Client: My target is a SnoaL-like domain-containing protein from Paenibacillus: MNMTGKDIMQVQGTEGAMKEIMREFMESLLEGDTGRWAELFHEEAVFEFPYAPASMIQRLDGKAAIQDYIRHFPELLVIHEFTEPVFYPSSDPDRGVVEFGCRGESVQTGKSYVQSYISVIELKDGRIIHYKDYWNPLAALEALEGGEA

My starting design is a 66-residue minibinder: SEEKEYILRHLKNLLKLAERTKDDKKYLERVLRRAERAGKEVDDEEAYKLYEEVRNRIMELIEENQ

In silico complex, binder last:
């Protein structure tokens, strides 16, 4: 039997693929390279914000909508750093959950933004086909709406 | 145009971020790269002039951290 390191990596590739995708996800956001970030997504991808308040966008259908969304994200928030992600694989190798956080600020006001994320991710053909972006809406509302009593 | 207005807002935001964090050289270098990416998309004289001003100011801030 002749197995190469490449063959071994392909057998483990779904967990490795999700980790590589999330590494690129985080790096491109830190760089503000929204074109690079958008390339992680399948053309038919769905991006959801299940805990977004009614005043915020709830769902993006298709890569084009996702690209437009992320292109405007730097008008709202800048991320200074992410925490080391923690991965929870599922019985389906193309599905998993990632925990991570960030520290950043509101672009307009400089108000602190500290957030914890749980992301439920599905891959297809090595790209994100479904992303559920769970975050604390109280942290987002406070940072973006400015006023705090 | 909408694209021109987007680029102008983006460049102004980058300058604001740079001035607010002028003591952080690594972050300033990241902001500079963002400005340079925006500059590659510019085909308007007003936007190009703002790009040059923003880039030059960020480079000054980086140098001040030497």
């Amino acid at each position: 039997m002749n197995m190469t390191g490449k063959d071994i990596m392909q057998v483990q590739g779904t967990e490795g693929a999700m980790k590589e995708i999330m590494r690129e996800f985080m790096e491109s956001l830190l760089e503000g390279d929204t074109g690079r970030w958008a390339e992680l997504f399948h053309e038919e991808a769905v991006f959801e914000f299940p805990y977004a308040p009614a005043s915020m966008i709830q769902r993006l259908d298709g890569k084009a909508a996702i690209q437009d969304y992320i292109r405007h994200f730097p008008e709202l928030l800048v991320i200074h750093e992410f925490t080391e992600p923690v991965f929870y694989p599922s019985s389906d190798p193309d599905r998993g959950v990632v925990e991570f956080g960030c520290r950043g600020e509101s672009v307009q006001t400089g108000k602190s933004y500290v957030q914890s994320y749980i992301s439920v991710i599905e891959l297809k053909d090595g790209r994100i086909i479904h992303y559920k972006d769970y975050w604390n809406p109280l942290a987002a509302l406070e940072a973006l709406e400015g006023g705090e009593a | 145009s909408e694209e021109k207005e987007y680029i102008l807002r983006h460049l102004k935001n980058l300058l604001k971020l740079a001035e607010r964090t002028k003591d952080d050289k690594k972050y300033l270098e990241r902001v500079l790269r963002r400005a340079e990416r925006a500059g590659k998309e510019v085909d308007d004289e007003e936007a190009y002039k703002l790009y040059e001003e923003v880039r030059n100011r960020i480079m000054e801030l980086i140098e001040e951290n030497q």

What does the site look like?

Consultant: The target offers acidic Glu31, Asp33, Glu75 and Glu105, basic Arg71, nonpolar Val78 and Val107, and polar His80 and Gln108. The binder meets them with its first two helices, largely through arginines. The structures and binding effects all come from computed models of the interface, not from measurements.

Client: What happens to affinity when Arg9Ser/Arg30Lys/Arg33Ile is introduced into the binder?

Consultant: Predicted affinity falls sharply. In the starting design, Arg9 forms a salt bridge with target Glu75, while Arg30 and Arg33 pair with target Glu31. The variant cannot be placed reliably, but serine and isoleucine remove charges that probably suit this acidic surface.

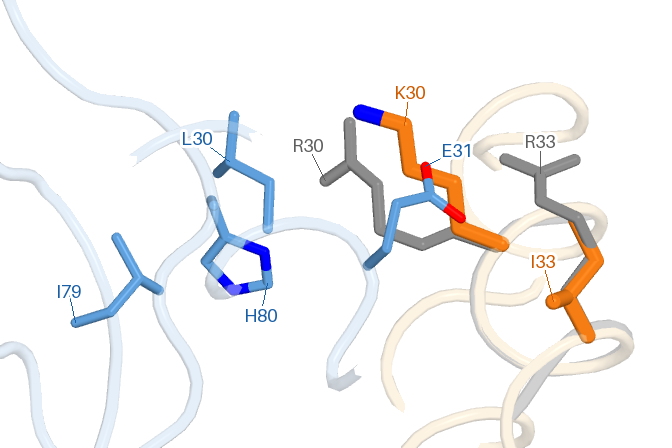
Arg30Lys/Arg33Ile overlaid on the earlier pose, with old side chains gray, new ones orange, and target Leu30, Glu31 and His80 blue. Each close-up shows one of several predicted models, with close polar atoms joined by dashes; some don't hold up in repeat predictions, and the text doesn't count them.

Client: Would His10Gln/Tyr27Arg/Ala47Leu bind any differently from the starting design?

Consultant: Yes, much more strongly by prediction, making it the best design so far. On helix 2, Tyr27 rests against target Val78 and His80, while Arg27 keeps only His80. Gln10 grazes the target, as histidine does, and position 47 on helix 3 makes no lasting contact. Binder Arg37 gains a salt bridge with target Asp33. Extra positive charge may help, though no swap is isolated.

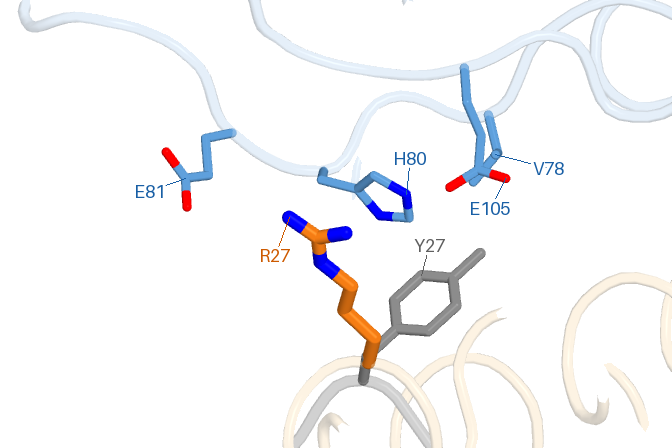
Tyr27Arg beside target Val78, His80 and Glu105.

Client: Building on that, is Leu17Trp/Arg27Lys/Arg30Tyr worth synthesizing for tighter binding?

Consultant: No, it is predicted to bind far worse, with no dependable pose. Before the swaps, Leu17 sits against target Val78, Arg27 against target His80, and Arg30 pairs with target Glu31. Tyrosine cannot supply that charge, and tryptophan may be too bulky.

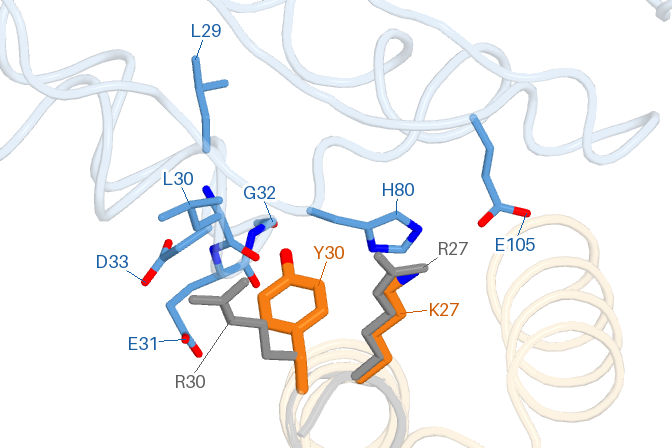
Arg27Lys/Arg30Tyr overlaid on the earlier pose, near target Glu31, His80 and Glu105.

Client: Explain what Glu3Leu/Leu17Phe/Arg33Thr does to binding.

Consultant: It severely impairs predicted binding and leaves the new contacts uncertain. Neutral side chains cannot reproduce the salt bridges from Glu3 to target Arg71 and from Arg33 to target Glu31. Phenylalanine might also crowd target Val78.

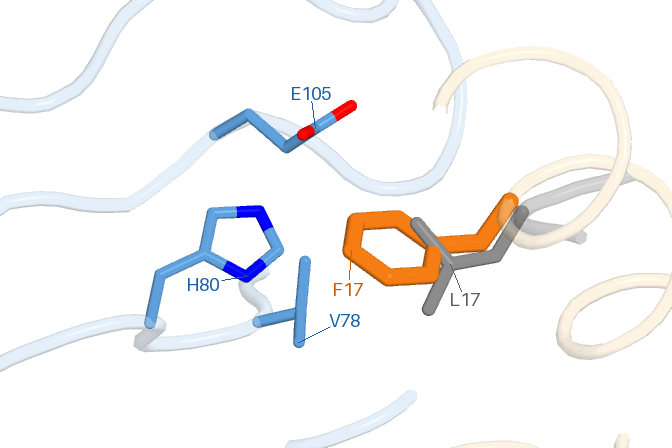
Leu17Phe overlaid on the earlier pose, near target Val78, His80 and Glu105.

Client: Is Leu17Ile/Arg27Tyr/Val42Ala harmful or helpful?

Consultant: Harmful, the prediction suggests. Ile17 still meets target Val78, Tyr27 still meets target His80, and loop position 42 stays out of the interface. However, binder Asn13 loses its hydrogen bond to target Gln108. That loss, or the missing charge at 27, could explain the decline.

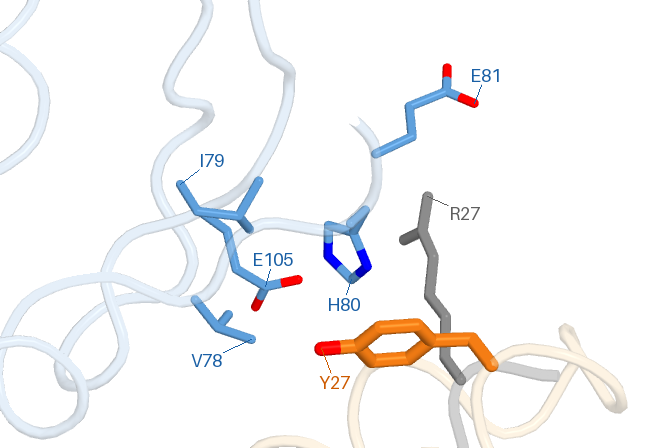
Arg27Tyr beside target Val78, His80 and Glu105.

Client: How does affinity respond to Tyr6Glu/Arg34Trp/Tyr48Arg?

Consultant: It drops steeply in the model, and no trustworthy pose emerges. Tyr6 ordinarily lies against target Arg71 and His72, and Arg34 against target Glu31 and Gly32, while Tyr48 has no steady partner there. Glutamate gives up the aromatic surface, and rigid tryptophan may fit poorly where flexible arginine sits.

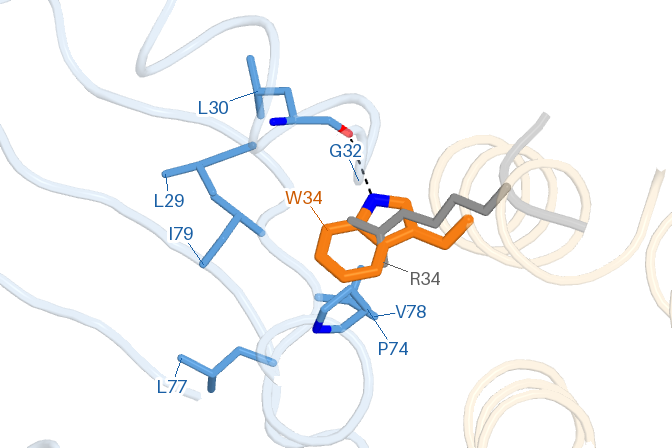
Arg34Trp among target Leu29, Leu30, Gly32 and Pro74.

Client: Would Arg9Lys/Arg20Gln/Arg34Gln bind differently from the best design so far?

Consultant: Yes, it is expected to bind far more weakly, in an uncertain orientation. Arg20 on helix 1 pairs with target Glu105 and hydrogen-bonds to the target backbone at Ser106 and Val107, while Arg34 reaches the backbone of target Leu29. Glutamine is shorter and neutral, so it probably replaces neither, even if Lys9 can still attract target Glu75.

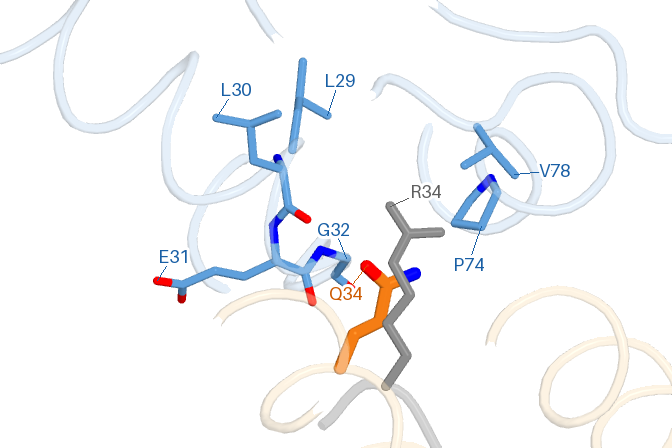
Arg34Gln beside target Leu29, Glu31 and Gly32.

Client: Is Gln10Met/Asn13Asp/Asp24Asn worth making?

Consultant: No, its computed binding is far worse, and its placement is unclear. Asn13 touches target Val107 and hydrogen-bonds to target Gln108, whereas Gln10 is peripheral and loop residue Asp24 has no steady contact. Aspartate lacks asparagine's side-chain donor and would put charge beside a nonpolar group, a plausible cost.

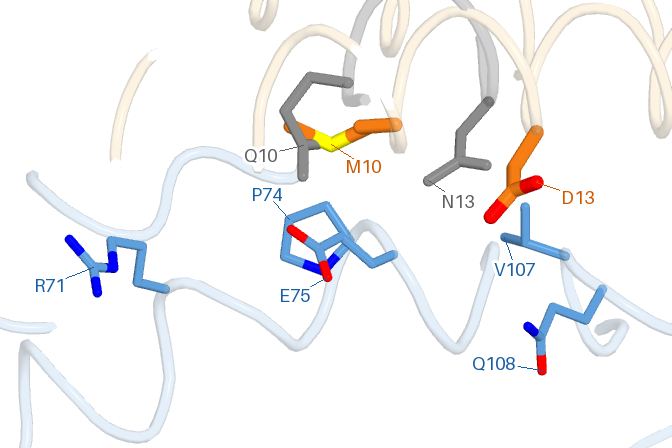
Gln10Met/Asn13Asp near target Pro74, Glu75, Val107 and Gln108.

Client: What does Tyr6Met/Arg27Tyr/Arg34His do to binding?

Consultant: It greatly impairs modelled binding. Met6 trades target Arg71 and His72 for Glu75. Tyr27 adds contact with target Val78, and His34 shifts from target Leu29 and Gly32 toward Leu30 and Val78. Meanwhile, binder Asn13 and Lys16 lose their hydrogen bonds to target Gln108, and Arg30 loses its salt bridge with target Glu31. The new packing apparently cannot repay those polar losses.

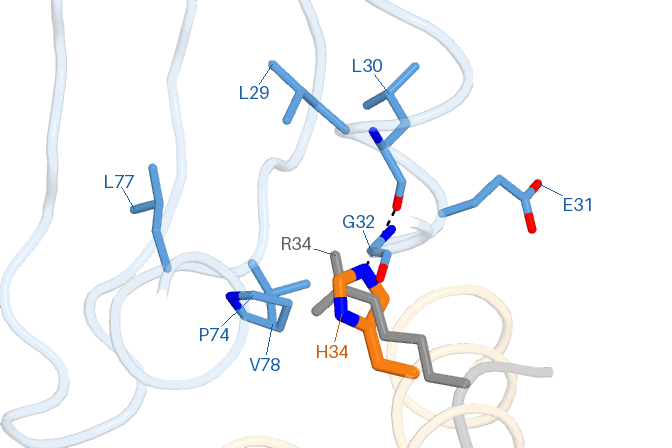
Arg34His beside target Leu30, Glu31 and Val78.

Client: Does Arg20His/Arg27Gly/Arg37Tyr help or harm?

Consultant: It harms predicted binding badly, leaving no credible pose. The original arginines meet target Glu105, His80 and Asp33, respectively. Removing them probably weakens the charge match, and glycine may also destabilize helix 2.

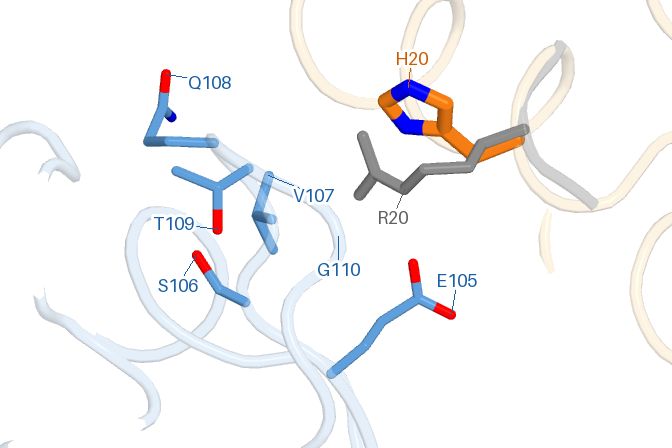
Arg20His overlaid on the earlier pose, near target Glu105, Ser106 and Val107.

Client: What happens to affinity with Tyr6Leu/Arg9Lys/Asn13Arg?

Consultant: Expected affinity falls a long way, and the new contacts cannot be assigned. Leucine removes the ring lying against target Arg71 and His72, lysine changes the group offered to target Glu75, and arginine may be too long for Asn13's place by target Val107 and Gln108.

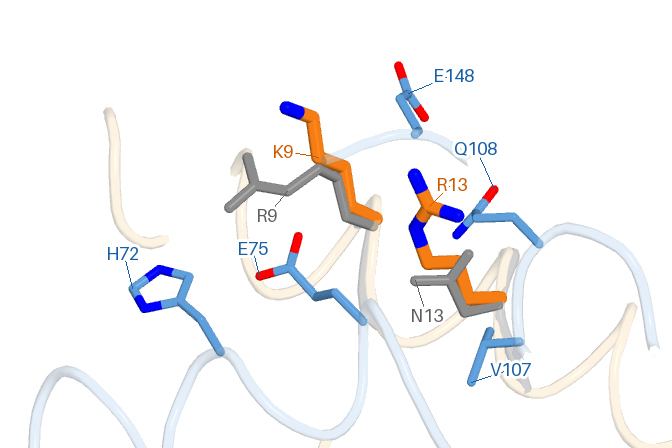
Arg9Lys/Asn13Arg overlaid on the earlier pose, near target Glu75, Val107 and Gln108.

Client: Would Ile7Leu/Thr21Asp/Val31Ala bind any differently?

Consultant: No, predicted binding is essentially the same, so these swaps are not kept. None of the original residues steadily touches the target. Asp21 now sits near the like charge of target Glu105, while Arg27 gains a salt bridge with that glutamate and a hydrogen bond to target His80, and Leu17 reaches target Val107. Gains and costs may cancel.

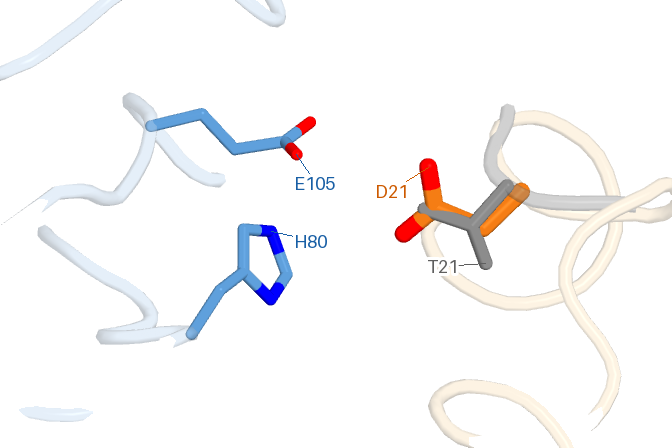
Thr21Asp near target His80 and Glu105.

Client: Does Arg20Lys/Arg30Glu/Arg34Met merit synthesis?

Consultant: No, it is expected to bind far worse and has no reliable pose. Arg30 pairs with target Glu31, so glutamate there probably turns attraction into repulsion. Met34 removes more positive charge nearby, and Lys20 has less capacity than arginine to bond with both target Glu105 and the neighboring backbone.

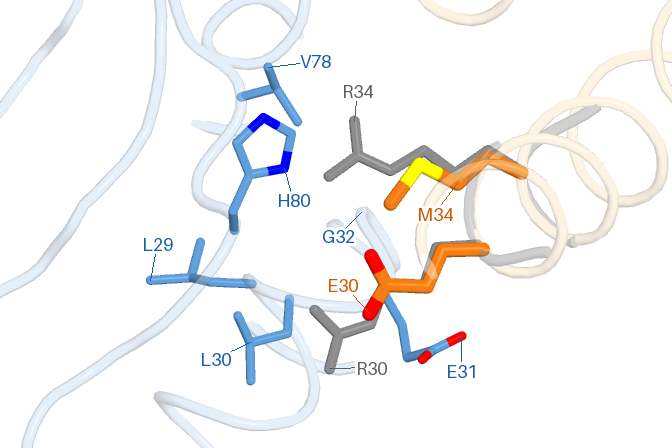
Arg30Glu/Arg34Met overlaid on the earlier pose, near target Leu30, Glu31 and His80.

Client: Explain the effect of Glu3Trp/Gln10Leu/Arg27Phe.

Consultant: It strongly impairs computed binding. Phe27 spreads from target His80 onto Val78 and Glu105, and Leu10 remains marginal. Trp3 gives up the salt bridge with target Arg71, Tyr6 slips from target Arg71 and His72 to Glu75, and Asn13 loses its bond to target Gln108. Again, added packing seems a poor substitute for specific pairing.

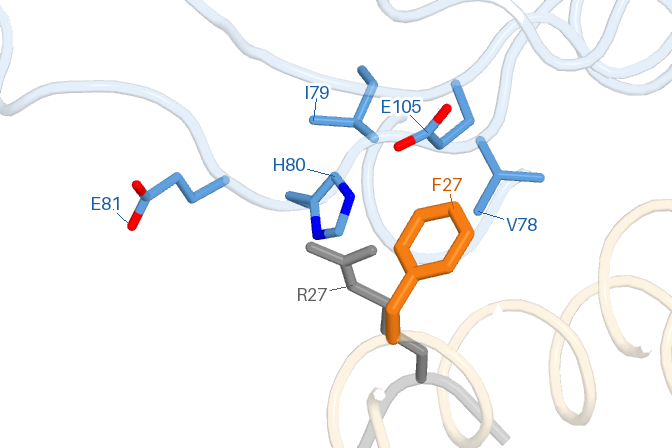
Arg27Phe beside target Val78, His80 and Glu105.

Client: Is Tyr6Phe/Thr21Asp/Asp24Asn harmful or helpful?

Consultant: Helpful, by prediction, and it becomes the best design so far. Phe6 loses tyrosine's hydrogen bond to the backbone of target Arg71, but its ring stays against target Arg71 and His72. Asp21 approaches target Glu105, and Asn24 stays off the interface. Arg27 gains bonds to target His80 and Glu105, and Leu17 reaches target Val107. The earlier Thr21Asp variant shows those same gains without improving, so contacts alone do not explain this result.

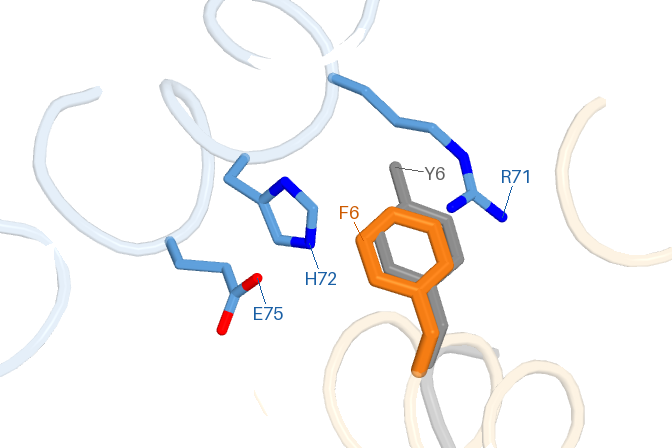
Tyr6Phe beside target Arg71, His72 and Glu75.

Client: From there, what happens to affinity with Phe6Ser/Asp21Thr/Arg34Lys?

Consultant: Modelled affinity plunges, and the orientation becomes uncertain. Serine cannot cover target Arg71 and His72 as a ring does. Restoring Thr21 may undo Arg27's added bonds, and lysine may fit target Glu31 and Gly32 less well than Arg34.

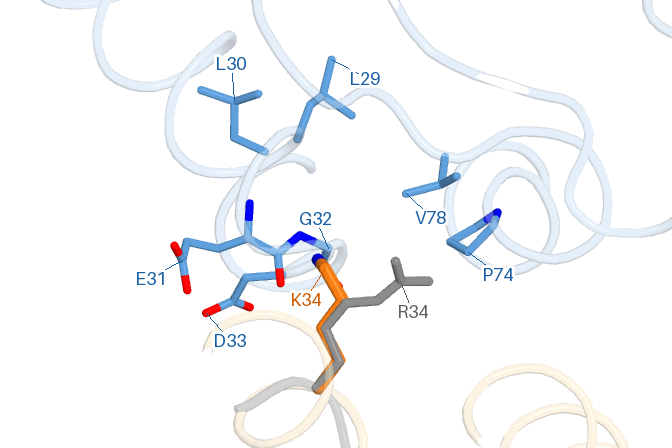
Arg34Lys overlaid on the earlier pose, near target Glu31, Gly32 and Asp33.

Client: Would Glu3Asn/Asp21Glu/Arg34Glu bind differently from the best design so far?

Consultant: Yes, far more weakly in the prediction, with no convincing placement. Asn3 cannot form the salt bridge with target Arg71, and Glu21 might push its charge closer to target Glu105. Reversing Arg34's charge beside target Glu31 probably adds repulsion.

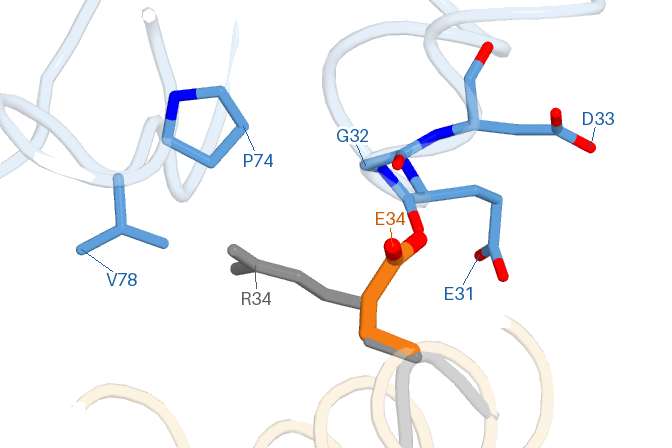
Arg34Glu overlaid on the earlier pose, near target Glu31, Gly32 and Asp33.

Client: Which design is best overall?

Consultant: The one carrying Tyr6Phe/His10Gln/Thr21Asp/Asp24Asn/Tyr27Arg/Ala47Leu. Its interface is modelled with confidence, and its predicted binding is far better than the starting design's.

Its sequence is: SEEKEFILRQLKNLLKLAERDKDNKKRLERVLRRAERAGKEVDDEELYKLYEEVRNRIMELIEENQ

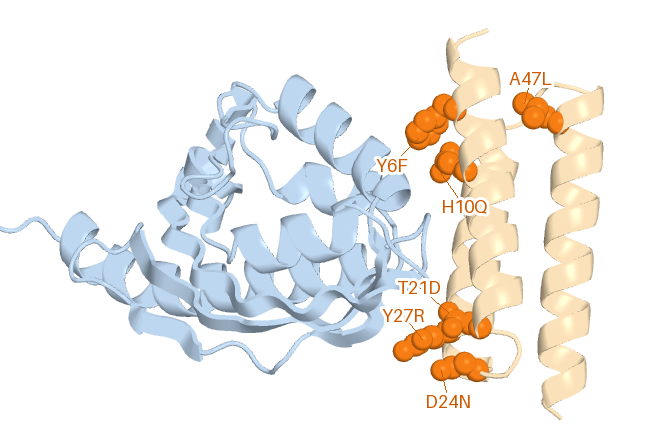
The whole final complex, with the target pale blue, the binder pale orange and side chains that differ from the start as orange spheres.

Client: What does this target want from a binder?

Consultant: The predictions favor an arginine-rich face matched to the target's acids. On helix 1, Arg9 meets target Glu75, and Arg20 holds target Glu105 and the adjacent backbone. On helix 2, Arg27 links target His80 and Glu105, while Arg30, Arg33, Arg34 and Arg37 gather around target Glu31. Arginine probably suits these places because it combines charge, reach and hydrogen bonding.

They also favor an acid at binder position 3 for target Arg71, an aromatic ring at 6 for target Arg71 and His72, and leucine at 17 for target Val78 and Val107. Polar Asn13 and Lys16 hold target Gln108, and the Asn13 bond disappears in every variant that keeps a clear pose yet is predicted to bind worse.

The predictions argue against stripping out the arginines, putting acids opposite target Glu31, enlarging binder position 17, or trading salt bridges for aromatic bulk. Even variants that substitute lysine for arginine fare poorly. Because every variant combines several swaps, these preferences are inferences from the overall pattern.